Q: The target is the biotin carboxyl carrier protein subunit of acetyl-CoA carboxylase from Carboxydothermus.

Target: MVKKFKIRVNGREYEIEVEEIHTEGWGVLPNTRDIERKAVGSEMKSHSSPAPAVKTNGVSGGIKAPMPGVVVAIKVKPGDTVGPQDVVITIEAMKMENEITAGRSGVVDQILVAEGDTVQAGQVLITLK

Starting binder: SMRRYFRFIIPNMTDERQAEGNMAVLKLIESGEFQRMIRGFRPIRMRSRMIDGNLVFLLTVEEQ

A model of the two together, with the target as the first chain:
């Protein structure tokens, strides 16, 4: 059964569709049935997408914590290249591990936190160049 | 232990909004309504991915 919820964050409202599924998986999405095949098949095929380096260093400054928590693991090192879907840090919040992705492409510049550190929502954790 | 799996989808997302979308899903998970849906289970794993303009978030809960 699919349920819909509306959640407000920073004055913006998100409509979230929730479905209990029988096996862990990205599943079939409402707007395309090929997403499940693309997620499996595309990951097995090397896709080269030119991602031109957009200058981002002066705007966001980096990857921010979405909520308060404790750093559990740091999965990248300075100099690593990351994409939007790459997990860079795991934090513990609400008694569970939350995987934080980069959310954008870039090269890791500095890691501003260490495992075991307490972080606040909006705190910059990792800078990209 | 018994595990249950939930998939959360926010359509019409951008990569720049992904972190805020993750926060929205986490707020929903903390809500009393969702916590009652998973009574007797605790969250153990979360993953999110942008797929074709959708934020897709997977939650695994395990029987306490």

A: All structures and outcomes here come from a prediction model and its scoring of the interface, not from measurement.

Q: What does Q18W do in the binder's first helix, where Q18 has no steady target contact?

A: It comes out level with the start, which remains the reference. W18 reaches target N57 and P66, apparently to little benefit.

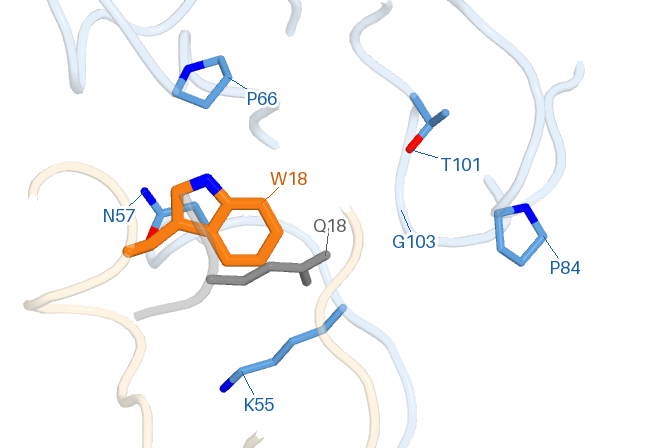
Q18W near target N57 and P66, with the old side chain gray, the new one orange and target residues blue. Only one of the repeated predictions is pictured each time, with dashes for its possible hydrogen bonds; the text follows the consensus of the predictions, so the two can differ.

Q: What about E20D with S48D? Helical E20 contacts target V9, hydrogen-bonds to N10 and Y14 and pairs with R12; S48, on the second strand, grazes target W26.

A: The score hardly moves, so neither is kept. D20 loses the salt bridge, D48 makes only glancing contacts, and the second strand gains backbone bonds to target E97. The bridge may be dispensable.

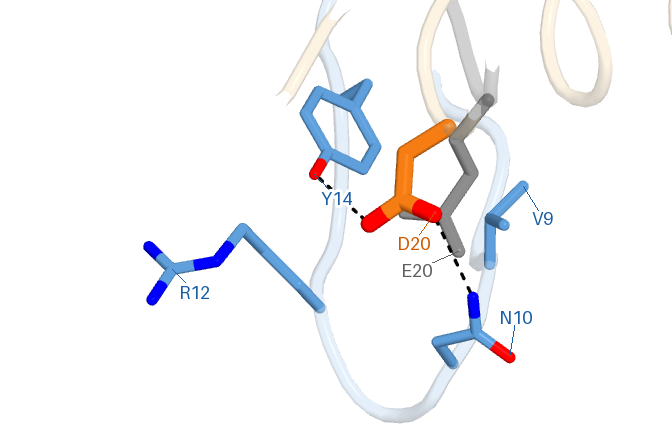
E20D with target V9, N10, R12 and Y14.

Q: And R47K? This second-strand arginine pairs with target E24 and lies against W26 and E99.

A: It ties, and the reference stands. K47 forms salt bridges with target E24 and E99 and still meets W26, so either positive side chain seems to serve in this setting.

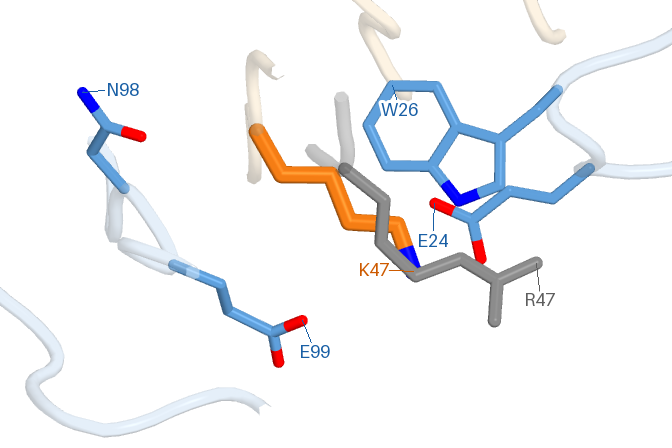
R47K with target E24, W26 and E99.

Q: How do I9T and R17L fare? First-strand I9 touches target P30 and bonds to E17's backbone; helical R17 sits against the like-charged target R12.

A: The prediction is about even, and both are dropped. T9 keeps the backbone bond but loses P30, while L17 meets R12 without repulsion. New second-strand bonds to target E97 and Q85 bring no evident advantage.

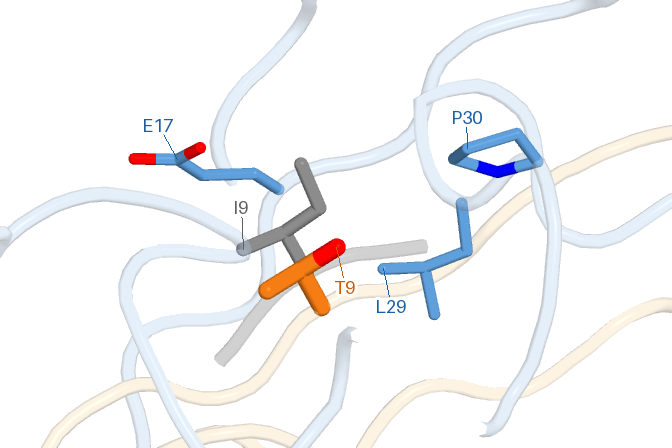
I9T with target E17, L29 and P30.

Q: What of D15L with L58Y? D15, in the first helix, has no steady partner; third-strand L58 rests on target G25 and W26.

A: This design matches the reference without replacing it. Y58 adds target I21, and L15 brushes the P66 region. The binder shifts, gaining some helix contacts and losing others, which may cancel out.

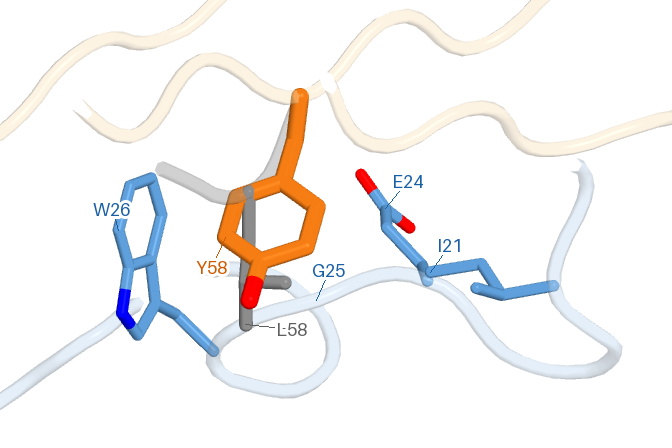
L58Y with target I21, G25 and W26.

Q: And P11K with R45H? P11, on the first strand, grazes target E15; R45, on the second, pairs with target E24.

A: The pair comes out far ahead in the prediction and becomes the reference. K11 forms a salt bridge with target E17, and H45 lies against target E97. Helix contacts rearrange too, with binder Q18 reaching target P66 and binder N22 reaching target M94 and M96. Lysine plausibly suits this acidic target strand, and removing proline may help strand geometry, but neither change can be credited alone.

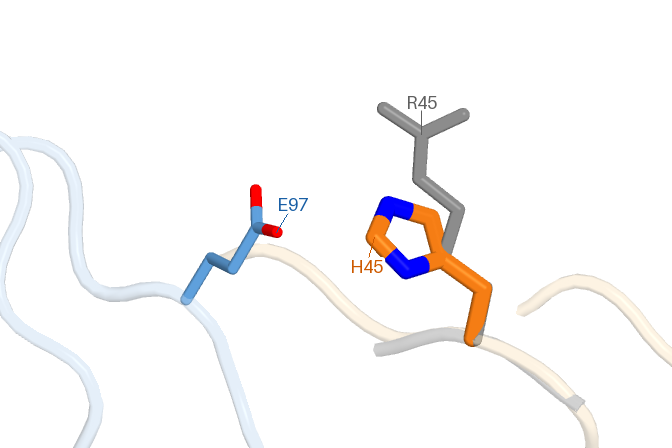
R45H beside target E97, with the old binder laid onto the new pose.

Q: What follows from K11R with R47K? In the reference, K11 pairs with target E17, while R47 pairs with target E24 and E99 and touches W26.

A: The design is far inferior by the score and is discarded. R11 keeps its bridge, but K47 loses both, and the first helix loses contacts with target M94. Lysine's shorter reach may matter in this arrangement, although R47K was harmless earlier and K11R could contribute.

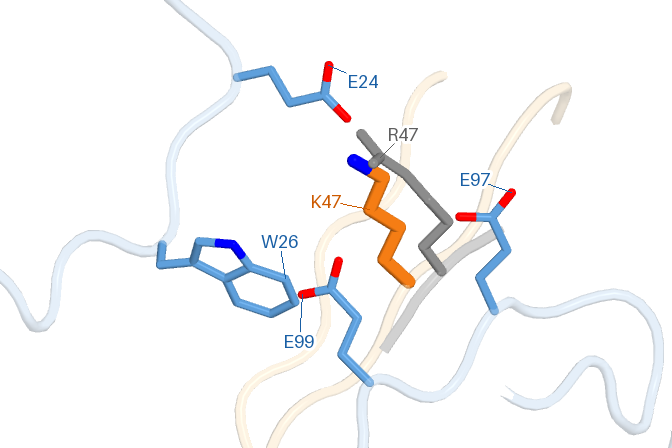
R47K with target E24, W26, E97 and E99.

Q: How about R7Y with S48Y? First-strand R7 touches target I21 and holds E19 by a backbone bond and a salt bridge. S48 now bonds to target N98 and the backbone of E97 and E99.

A: They fall far behind, leaving the reference in place. Y7 loses the salt bridge, Y48 trades its hydrogen bonds for contact with target P66 and I100, and the binder shifts. Lost charge pairing, a bulky ring disrupting strand pairing, or both could be responsible.

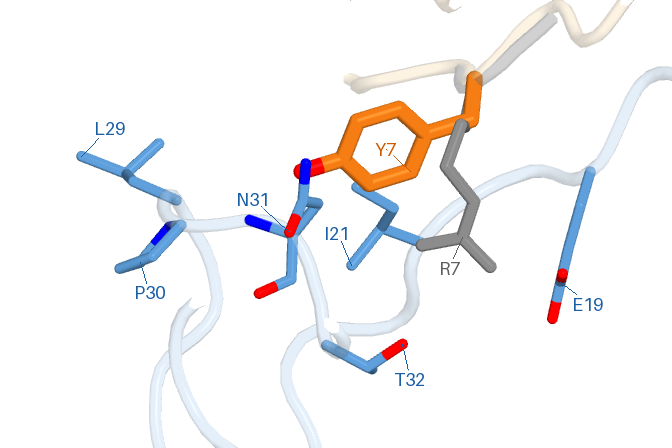
R7Y near target E19 and I21, with the old binder laid onto the new pose.

Q: And E20D with L28R, both in the first helix? E20 meets target V9, N10, R12 and Y14; L28 nestles among target F5, I7 and I16.

A: By the score this is far inferior, so neither stays. Of those partners, R28 keeps only F5, while D20 loses the R12 bridge and Y14 hydrogen bond. Since E20D was tolerated earlier, the likelier cause is putting a charge on a hydrophobic patch, though L28R is not isolated.

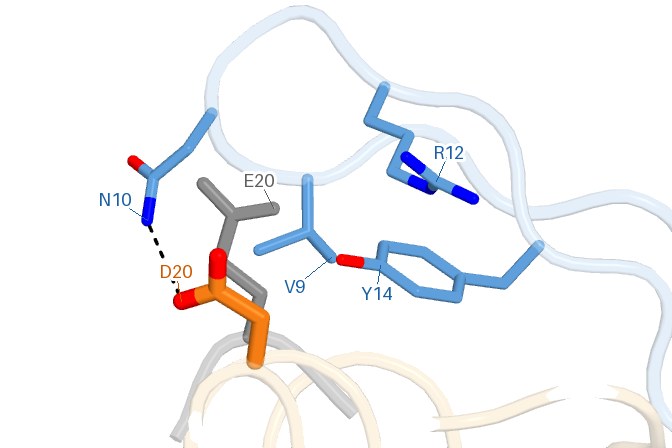
E20D beside target V9, N10, R12 and Y14.

Q: What do I9T and M46I do? I9 bonds to the backbone of target E17; second-strand M46 bonds to that of target E97 and touches M96.

A: They leave the prediction about level and are not adopted. These contacts all persist, probably because backbone pairing accommodates both strand-friendly replacements.

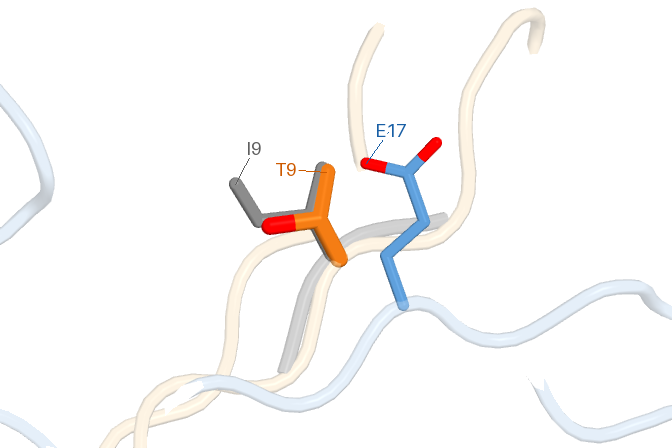
I9T with target E17.

Q: What does Q18W do now that Q18 touches target P66?

A: It comes out ahead, joining K11 and H45 in the reference. W18 lies against target P66, M67, N98 and I100 and hydrogen-bonds to N98, while binder D15 also reaches P66. The same change was neutral at the start, suggesting that the rearranged interface gives the large ring a mostly nonpolar surface to cover.

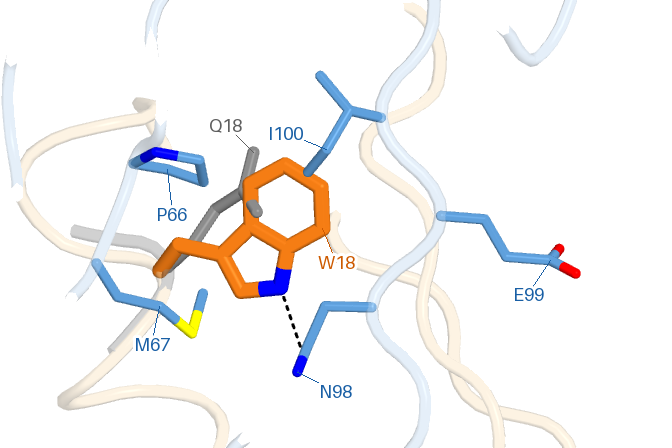
Q18W with target P66, M67, N98 and I100.

Q: And M46I alone, where methionine touches target M96 and bonds to E97's backbone?

A: There is no real difference, so M46 stays. Isoleucine preserves both interactions, suggesting that either hydrophobic shape suffices.

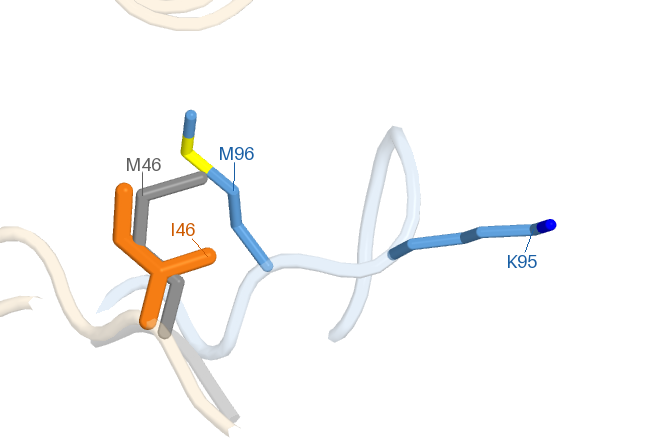
M46I with target K95 and M96.

Q: What about E20A? E20 still touches target V9, bonds to N10 and Y14 and pairs with R12.

A: The design scores about the same, and the reference holds. A20 only brushes V9 and Y14, with all those polar bonds gone. Despite its appearance, that network seems to add little to predicted binding.

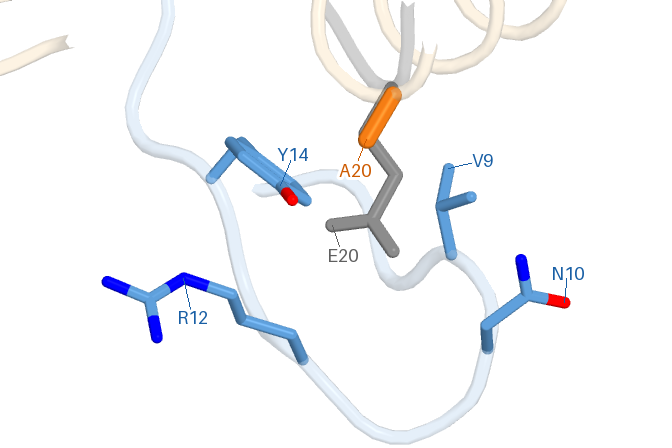
E20A with target V9, N10, R12 and Y14.

Q: How do V25L and K27R fare in the first helix? V25 touches target I16; K27 touches target I7 and bonds to R8's backbone.

A: They draw level and are not carried forward. L25 only grazes I16, while R27 keeps lysine's contacts and adds target V9. These conservative changes may be minor or offsetting.

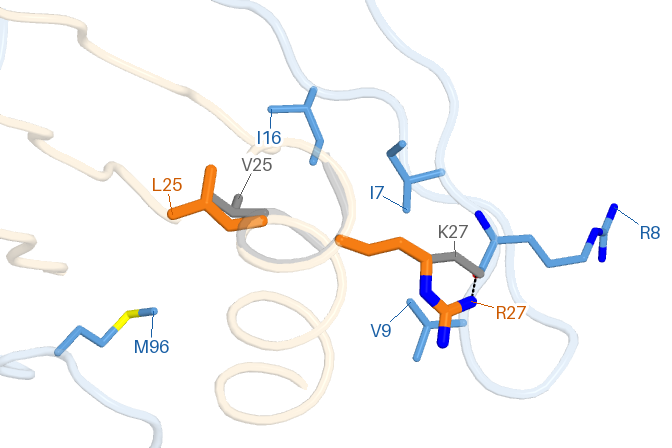
V25L and K27R with target I7, R8, V9 and I16.

Q: And W18N, where tryptophan covers target P66, M67, N98 and I100?

A: It lands far behind in the prediction, so W18 stays. N18 retains P66 and M67 but loses I100 and N98, including the hydrogen bond, and binder D15 leaves P66. This single change suggests that the ring's size and reach matter.

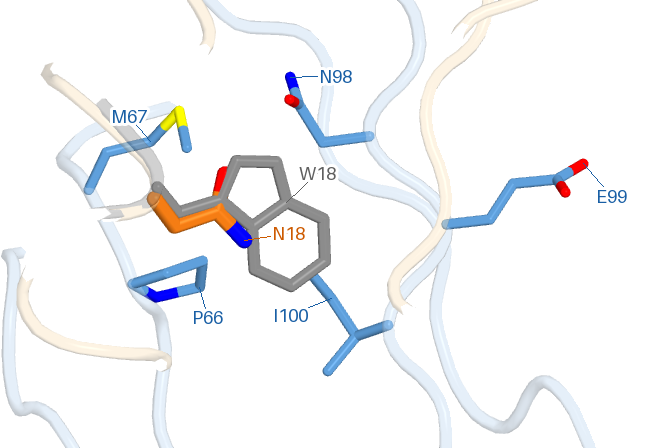
W18N with target P66, M67, N98 and I100.

Q: What about D52S, in a binder loop where aspartate hydrogen-bonds to target Q85?

A: The score is essentially unchanged, as is the reference. S52 only skims Q85, so that bond appears expendable.

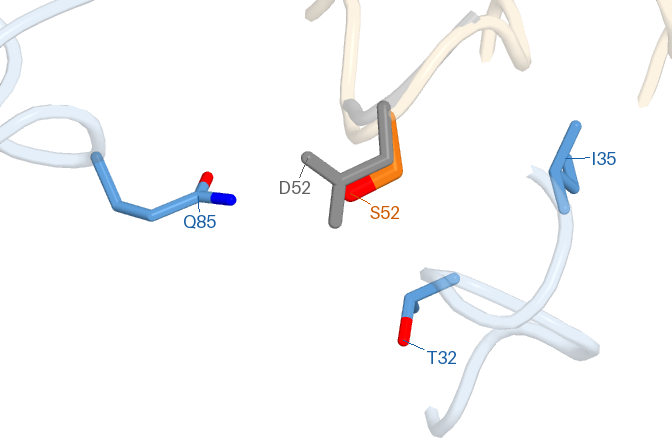
D52S with target T32, I35 and Q85.

Q: Which design is best overall?

A: The one carrying P11K, Q18W and R45H, which is far superior to the start by the score and has a confidently predicted interface.

Final binder: SMRRYFRFIIKNMTDERWAEGNMAVLKLIESGEFQRMIRGFRPIHMRSRMIDGNLVFLLTVEEQ

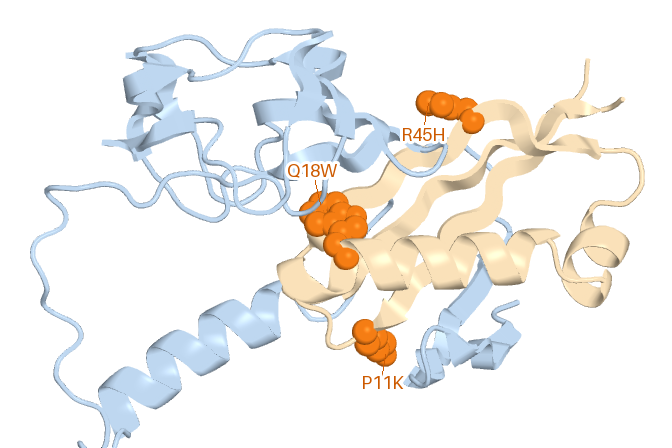
The whole final complex, with the target pale blue, the binder pale orange and the side chains changed by P11K, Q18W and R45H as orange spheres.

Q: What does this target want from a binder?

A: The predictions favor backbone pairing along two acidic target strands: binder Y5, R7 and I9 with target I21, E19 and E17, and binder M46 and S48 with target E97 and E99. Positive side chains at binder 4, 7, 11, 47 and 49 complement the target's glutamates, with K11 and H45 supported only as a pair.

On the binder's first helix, they favor tryptophan at 18 once K11 and H45 are present, and probably a hydrophobic residue at 28 against target F5, I7 and I16. Binder positions 9, 20, 25, 27, 46 and 52 appear more forgiving.

The predictions argue most directly against shrinking W18 to asparagine. Less certainly, because the changes came in pairs, they argue against charge at binder 28, a bulky ring at 48, and giving up the salt bridges at 7 and 47.